# Shaping a nanobody interface against phosphofructokinase

The target is phosphofructokinase from Prochlorococcus: MKIVHLVISGLFAIMLWWQYPVLASEEIEFKTYMNSWNENIEKASRYLKEAEAEFKRGDELQGCVKQRQAAKYGIKGTESLIKAFEISESTSDLSNIQSGLDKWKELRDFC

The starting nanobody, numbered sequentially along its chain, is: EVQLVESGGGVVQPGGSLRLSCVASRIGYRLNAVAWYRQTPGNQRDWLATIFTKGKTYYADSVKGRFTVSRDNAKNTVYLQMNSLRPEDTALYYCRDLSTIYWGQGTLVTVSS

Here is the predicted structure of the unmutated complex.
Amino acid sequence: MKIVHLVISGLFAIMLWWQYPVLASEEIEFKTYMNSWNENIEKASRYLKEAEAEFKRGDELQGCVKQRQAAKYGIKGTESLIKAFEISESTSDLSNIQSGLDKWKELRDFC
Amino acid sequence: EVQLVESGGGVVQPGGSLRLSCVASRIGYRLNAVAWYRQTPGNQRDWLATIFTKGKTYYADSVKGRFTVSRDNAKNTVYLQMNSLRPEDTALYYCRDLSTIYWGQGTLVTVSS
């Protein structure tokens, strides 16, 4: 029996465990926020199209219902995108993203 | 309303390479962070890669090591270099500026023997 092999395997696993969380956390976080952005903005876009169709039909109540849903998802997605920019340390690129968040809130509050 | 324009798609054999290009539809618009996506029929667009204005990059696991995103800020252009192409890479490819929500027409990549 290889008691030395078991001890080495245990120490190796412990060292990999500590390194793995640190190395993976930034990439995993970025991917998580990027996926949240992508998913929520697709939902927001679908609700925007629905809201535009309802307003075109003259149904202002349903138009506003859909517009608030679009803004809900637009806000959530854009907040995730801001986190992705912060993780990447690309804060000089943020001004247009923040402006987009403000526009989603304006769209929400218009109705 | 700023859409990006994708180009460089085509038909290649497995193992081949293509370089896609991404430019803004509006003159004077400066690209922010740009992401590449691809879409097969009946599916959502899959995120592939993101490049920030100063060049930092992130990749999806499915393309890491095979695809390289790059940018030339003087030309206001983002590229996707695709190497070691496989049949499962066949898709419509899009780029999007992350400060907008609009999609262009995409450029078709077909990988077939």

Every structure here is predicted, and every effect reflects a computed assessment of the interface rather than a measurement.

## The CDR loops around target Phe85 and Asp93

The first variant is N32D/S99E. In CDR1, Asn32 hydrogen-bonds to the backbone of target Asp93; in CDR3, Ser99 grazes target Asn96 and Ile97. Computed binding goes down sharply, so the starting design remains the incumbent. Asp32 and Glu99 bond to target Ser92 and Asn96 respectively, but binder Thr53 loses target Asp93, which may repel the added negative charge.

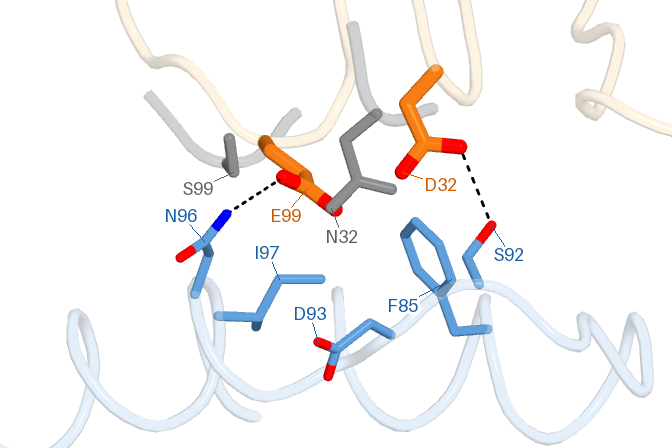
N32D/S99E is shown near target Ser92, Asp93 and Asn96, with old side chains gray, new ones orange and target residues blue. Here and below, any dashes link polar atoms that lie close in one sampled model; some don't hold up in repeat predictions, and the text doesn't count them.

In F52L/Y59F, both in CDR2, Phe52 starts against target Phe30, Phe85, Ser88 and Ser90, while Tyr59 brushes target Lys31. The variant is predicted to bind more tightly and becomes the incumbent. Leu52 keeps only target Phe85, Phe59 grazes target Glu27, and binder Asn32 gains a hydrogen bond to target Asn96. These contacts do not clearly explain the gain.

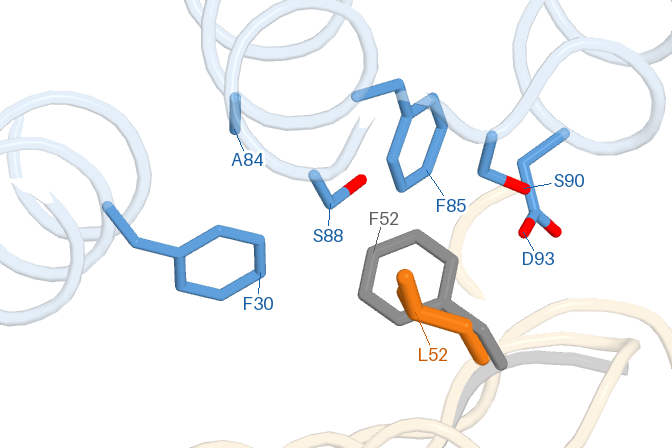
F52L is shown with target Phe30, Phe85, Ser88 and Ser90.

A33V/T100S alters Ala33, which rests on target Phe85, and Thr100, which skims target Trp37. It underperforms badly in silico. Val33 reaches target Asp93 as well, Ser100 has no stable partner, and binder Asn32, Tyr37 and Tyr58 lose hydrogen bonds. The branched valine may crowd a tight space.

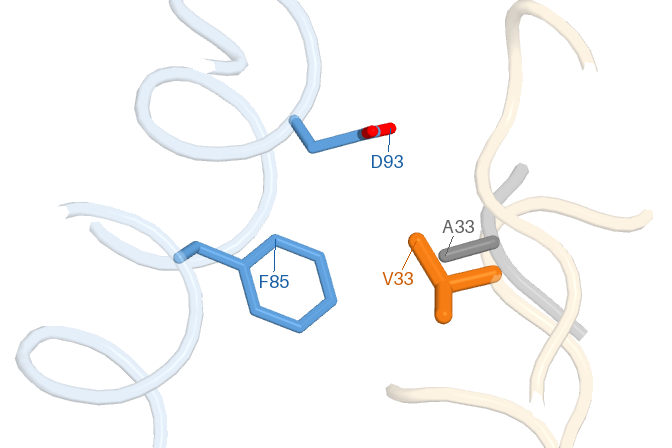
A33V is shown beside target Phe85 and Asp93.

## CDR2 against target Phe30

L52Q/Y58A replaces Leu52, on target Phe85, and Tyr58, which hydrogen-bonds to target Glu26 and lies against Phe30 and Ser88. The pair is predicted to impair binding severely. Gln52 bonds to target Ser88 and Ser90 but leaves Phe85, while Ala58 retains only target Phe30. The new polar contacts probably cannot repay the lost hydrophobic packing.

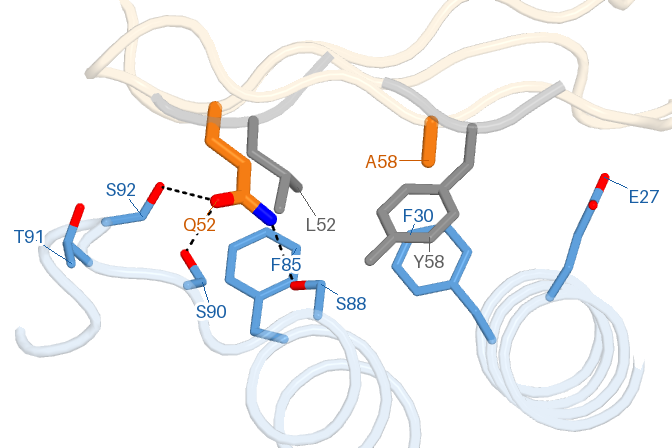
L52Q/Y58A is shown with target Phe30, Phe85, Ser88 and Ser90.

N32S/T50M changes Asn32, now bonded to target Asn96, and Thr50, which touches target Phe30. By the model, this variant is far less likely to bind. Ser32 loses the bond, Met50 extends to target Met34, Trp37 and Phe85, and the nanobody shifts, breaking its bonds to target Glu26. Methionine may be too long for this site.

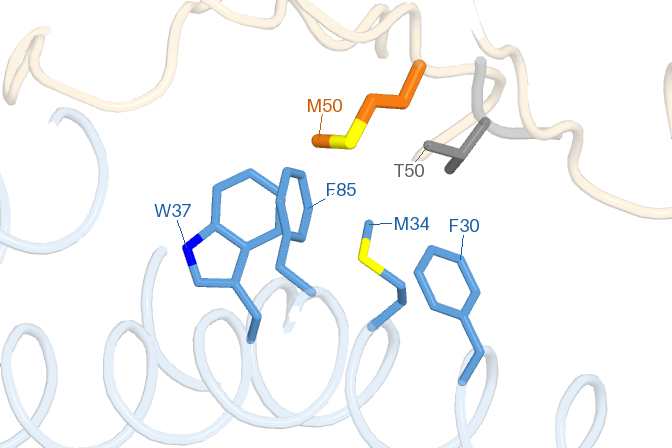
T50M is shown among target Phe30, Met34, Trp37 and Phe85.

T50A/L52F revisits Thr50, on target Phe30, and Leu52, on target Phe85. Computed binding goes up, and the new incumbent carries T50A and Y59F relative to the start. Ala50 keeps target Phe30, the restored Phe52 recovers its broad contacts, and binder Asn32 returns to the backbone of target Asp93. A small residue at 50 may help the ring settle, though neither mutation is tested alone.

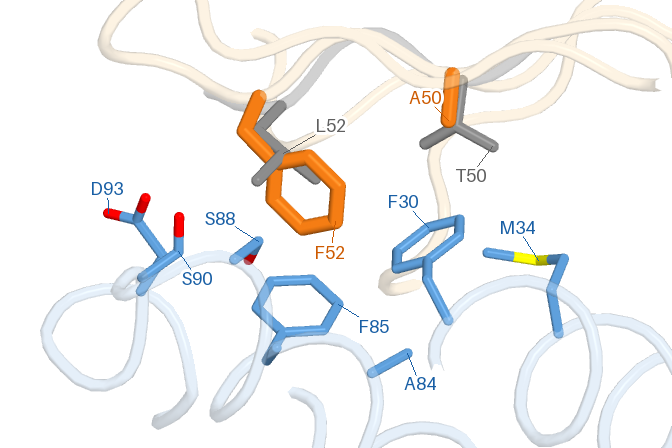
T50A/L52F is shown with target Phe30, Phe85, Ser88 and Ser90.

## CDR3 and CDR2 along the target helices

In K54R/R96P, Lys54 initially brushes target Ser92, and Arg96 of CDR3 hydrogen-bonds to target Asn38. The variant is predicted to bind much more weakly. Arg54 only grazes target Glu89 and Thr91, and Pro96 makes no lasting contact. Besides removing the bond, proline may distort the base of CDR3.

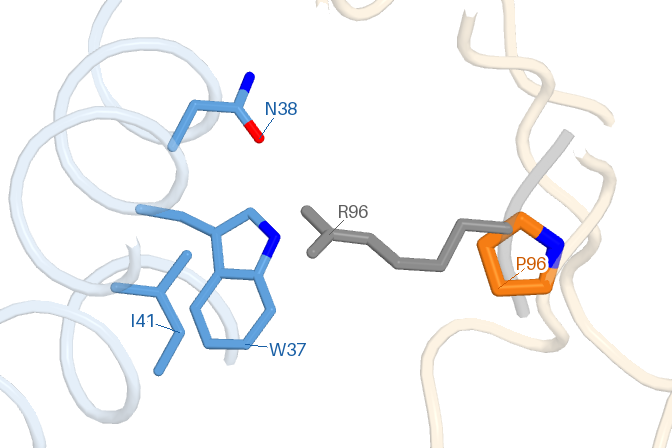
R96P is shown near target Trp37, Asn38 and Ile41.

Y58D/L98I exchanges Tyr58, on target Glu26, Phe30 and Ser88, and Leu98, on target Leu81 and Phe85. Computed binding falls steeply. Ile98 adds target Ile97, but Asp58 scarcely reaches target Phe30 and the nanobody moves. Replacing a ring with a carboxylate near target Glu26 plausibly costs packing and adds repulsion.

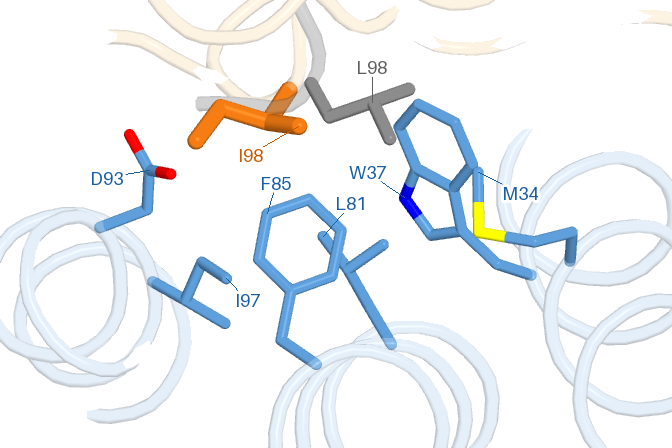
L98I is shown with target Leu81, Phe85 and Ile97.

S99G/I101T changes Ser99, against target Ile97, and Ile101, against target Trp37 and Ile41. This variant underperforms in silico. Gly99 makes only glancing contacts, and Thr101 keeps target Ile41 but loses Trp37. Less nonpolar surface and a looser loop could both contribute.

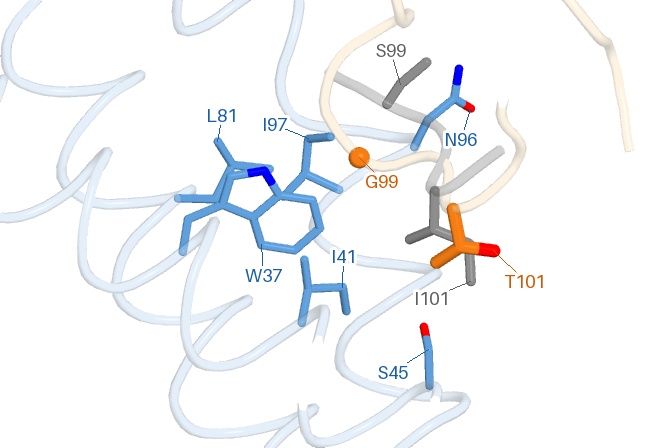
S99G/I101T is shown with target Trp37, Ile41 and Ile97.

A50L/Y58S replaces Ala50 and Tyr58, which both touch target Phe30, the tyrosine also bonding to target Glu26. The model makes binding far less likely. Leu50 meets target Met34 instead, Ser58 keeps only target Phe30, and binder Trp47 loses that ring. Added bulk at 50 and lost bulk at 58 may each spoil the fit.

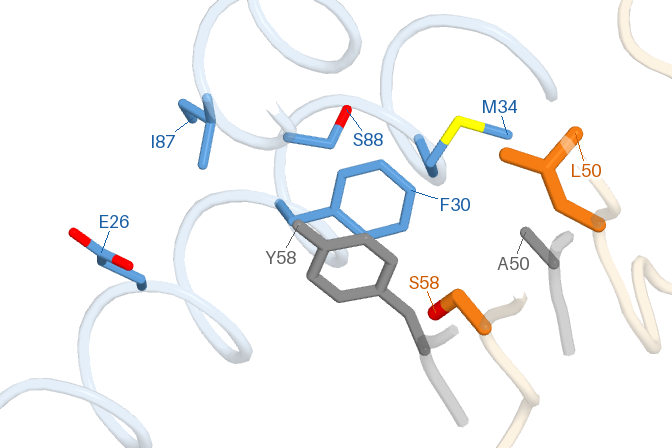
A50L/Y58S is shown with target Glu26, Phe30, Met34 and Ser88.

## Target Asn38 and the Asp93 loop

N32R/R96I alters Asn32, which touches target Phe85 and the Asp93 backbone, and Arg96, the partner of target Asn38. It is predicted to impair binding greatly. Neither new residue finds a steady partner, and binder Thr53 loses target Asp93. Lost hydrogen bonds at both sites are the likely cause.

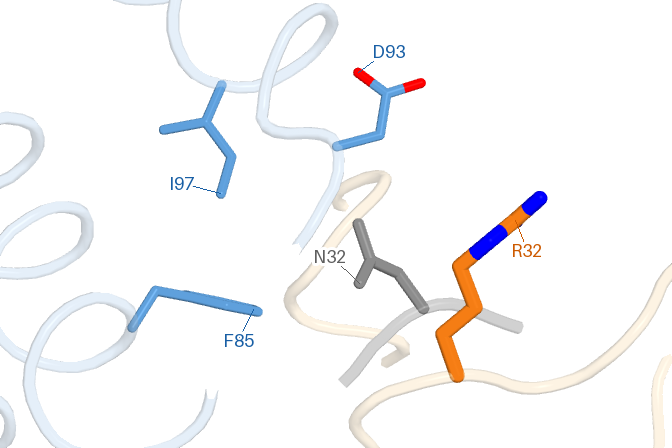
N32R is shown near target Phe85, Asp93 and Ile97.

In T53I/R96Y, the old residues hydrogen-bond to target Asp93 and Asn38 respectively. Computed binding drops far below the incumbent's. Ile53 merely skims target Ser92, and Tyr96 leans on target Trp37. Isoleucine lacks threonine's hydroxyl, and the new aromatic contact apparently cannot offset the missing bonds.

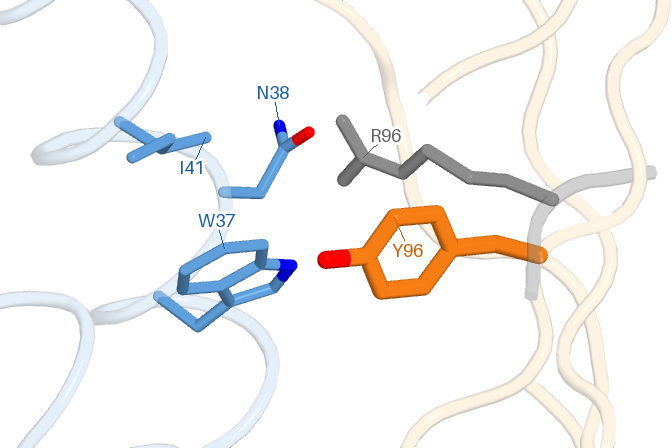
R96Y is shown with target Trp37, Asn38 and Ile41.

A33V/F59Y changes Ala33, on target Phe85, and Phe59, which lightly touches target Lys31. The variant is predicted to bind far more weakly. Val33 again reaches target Asp93, whose backbone bond to binder Asn32 disappears, while Tyr59 still grazes target Lys31. Both Val33 variants fare poorly, suggesting crowding, although neither isolates it.

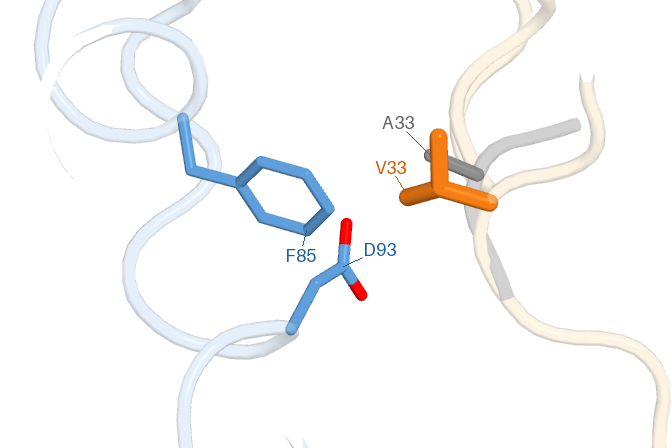
A33V is shown with target Phe85 and Asp93.

A33G/K54N mutates the same alanine on target Phe85, along with Lys54, which grazes target Ser92. Computed binding is essentially unchanged, and the incumbent stays. Gly33 hardly reaches target Phe85, Asn54 bonds to the backbone of target Ser88 and Glu89, and binder Lys56 gains a salt bridge to target Glu89. Gains and losses may cancel, or both mutations may matter little.

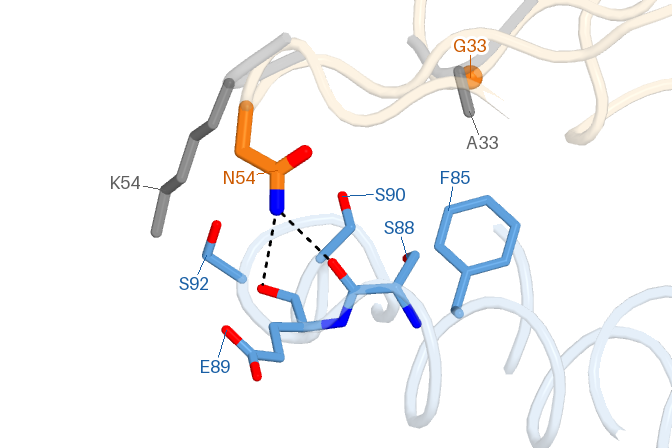
A33G/K54N is shown with target Phe85, Ser88 and Glu89.

## Polar contacts at target Asn38 and Glu26

F59H/R96Q replaces Phe59, at the edge of target Lys31, and Arg96, bonded to target Asn38. It strongly underperforms in silico. His59 remains peripheral, Gln96 bonds to target Trp37 instead, and binder Tyr37 loses its own bond to target Asn38. Polarity alone seems insufficient at 96, where arginine's reach or charge may matter.

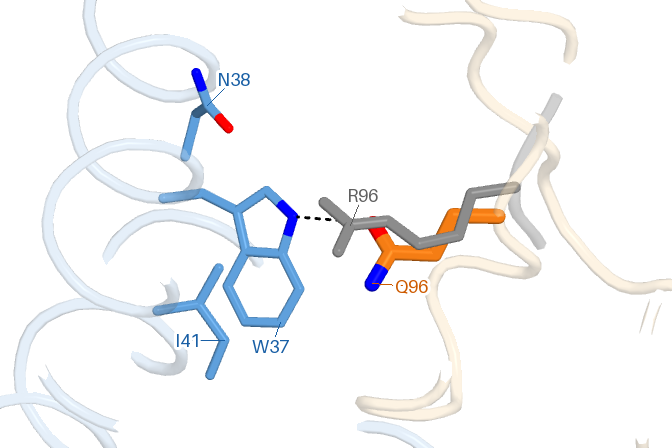
R96Q is shown with target Trp37, Asn38 and Ile41.

Y58L/R96W exchanges Tyr58 and Arg96, hydrogen-bond partners of target Glu26 and Asn38 respectively. Binding is much less likely, by the model. Leu58 holds only target Phe30, and Trp96 covers target Trp37, Asn38 and Ile41, but both bonds vanish, as does binder Lys56's salt bridge. Hydrophobic bulk appears a poor substitute here.

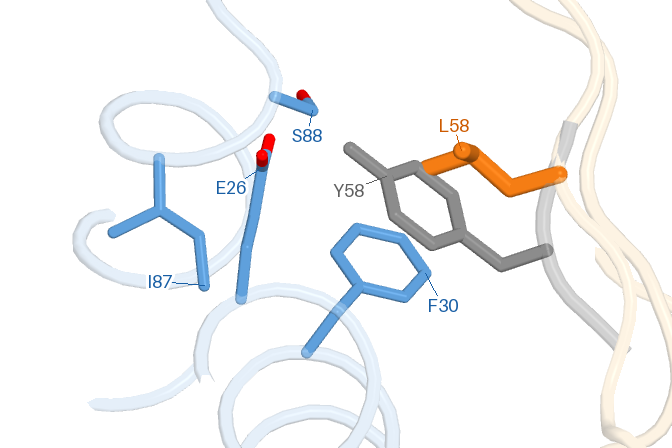
Y58L is shown with target Glu26, Phe30 and Ser88.

K56Q/R96W alters Lys56, which forms a salt bridge with target Glu26 and touches Ser88, and Arg96, bonded to target Asn38. Computed binding goes down heavily. Gln56 only brushes target Ser88, Trp96 contacts target Trp37 and Leu81, and binder Tyr37 leaves target Asn38. Losing the charge pair and disturbing the Asn38 site probably both contribute.

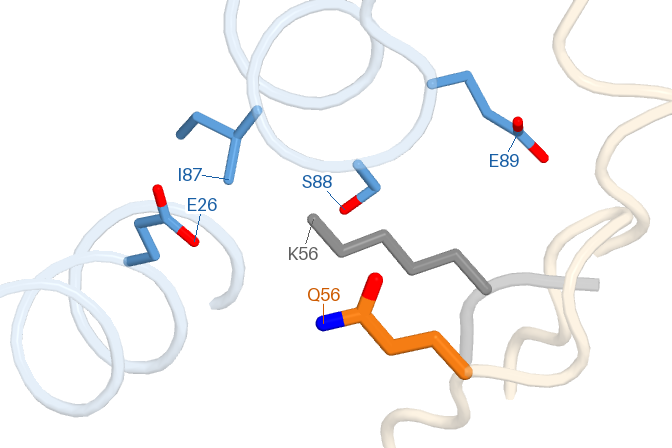
K56Q is shown near target Glu26 and Ser88.

## The whole interface

The best design carries T50A/Y59F and is predicted, with a confidently modelled interface, to bind far more tightly than the start: EVQLVESGGGVVQPGGSLRLSCVASRIGYRLNAVAWYRQTPGNQRDWLAAIFTKGKTYFADSVKGRFTVSRDNAKNTVYLQMNSLRPEDTALYYCRDLSTIYWGQGTLVTVSS

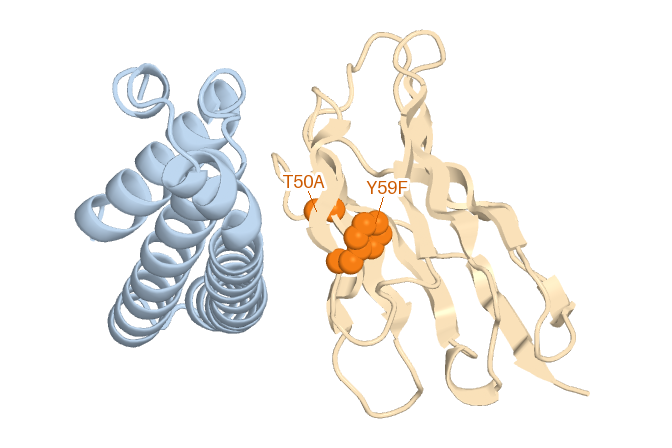
The final complex is shown with the target pale blue, the binder pale orange and the side chains of T50A/Y59F as orange spheres.

The predictions favor a hydrophobic center: aromatic binder residues Trp47, Phe52 and Tyr58 around target Phe30, binder Phe52 and Leu98 on target Phe85, and binder Ile101 against target Trp37 and Ile41. Small side chains suit binder positions 33 and 50. Binder Phe59 is retained, though its faint contacts explain no benefit.

Around this center, the model favors matched polar partners. Binder Asn32 and Thr53 hydrogen-bond to target Asp93, binder Tyr37 and Arg96 to target Asn38, and binder Lys56 and Tyr58 engage target Glu26. Framework Asp61 and Lys64, never mutated, form salt bridges with target Lys31 and Glu27.

Because the mutations come in pairs, rules for single positions remain inferences. The predictions argue most consistently against replacing binder Arg96, Tyr58 or Asn32 and against adding bulk at 33 or 50, even when the replacement makes new contacts of its own.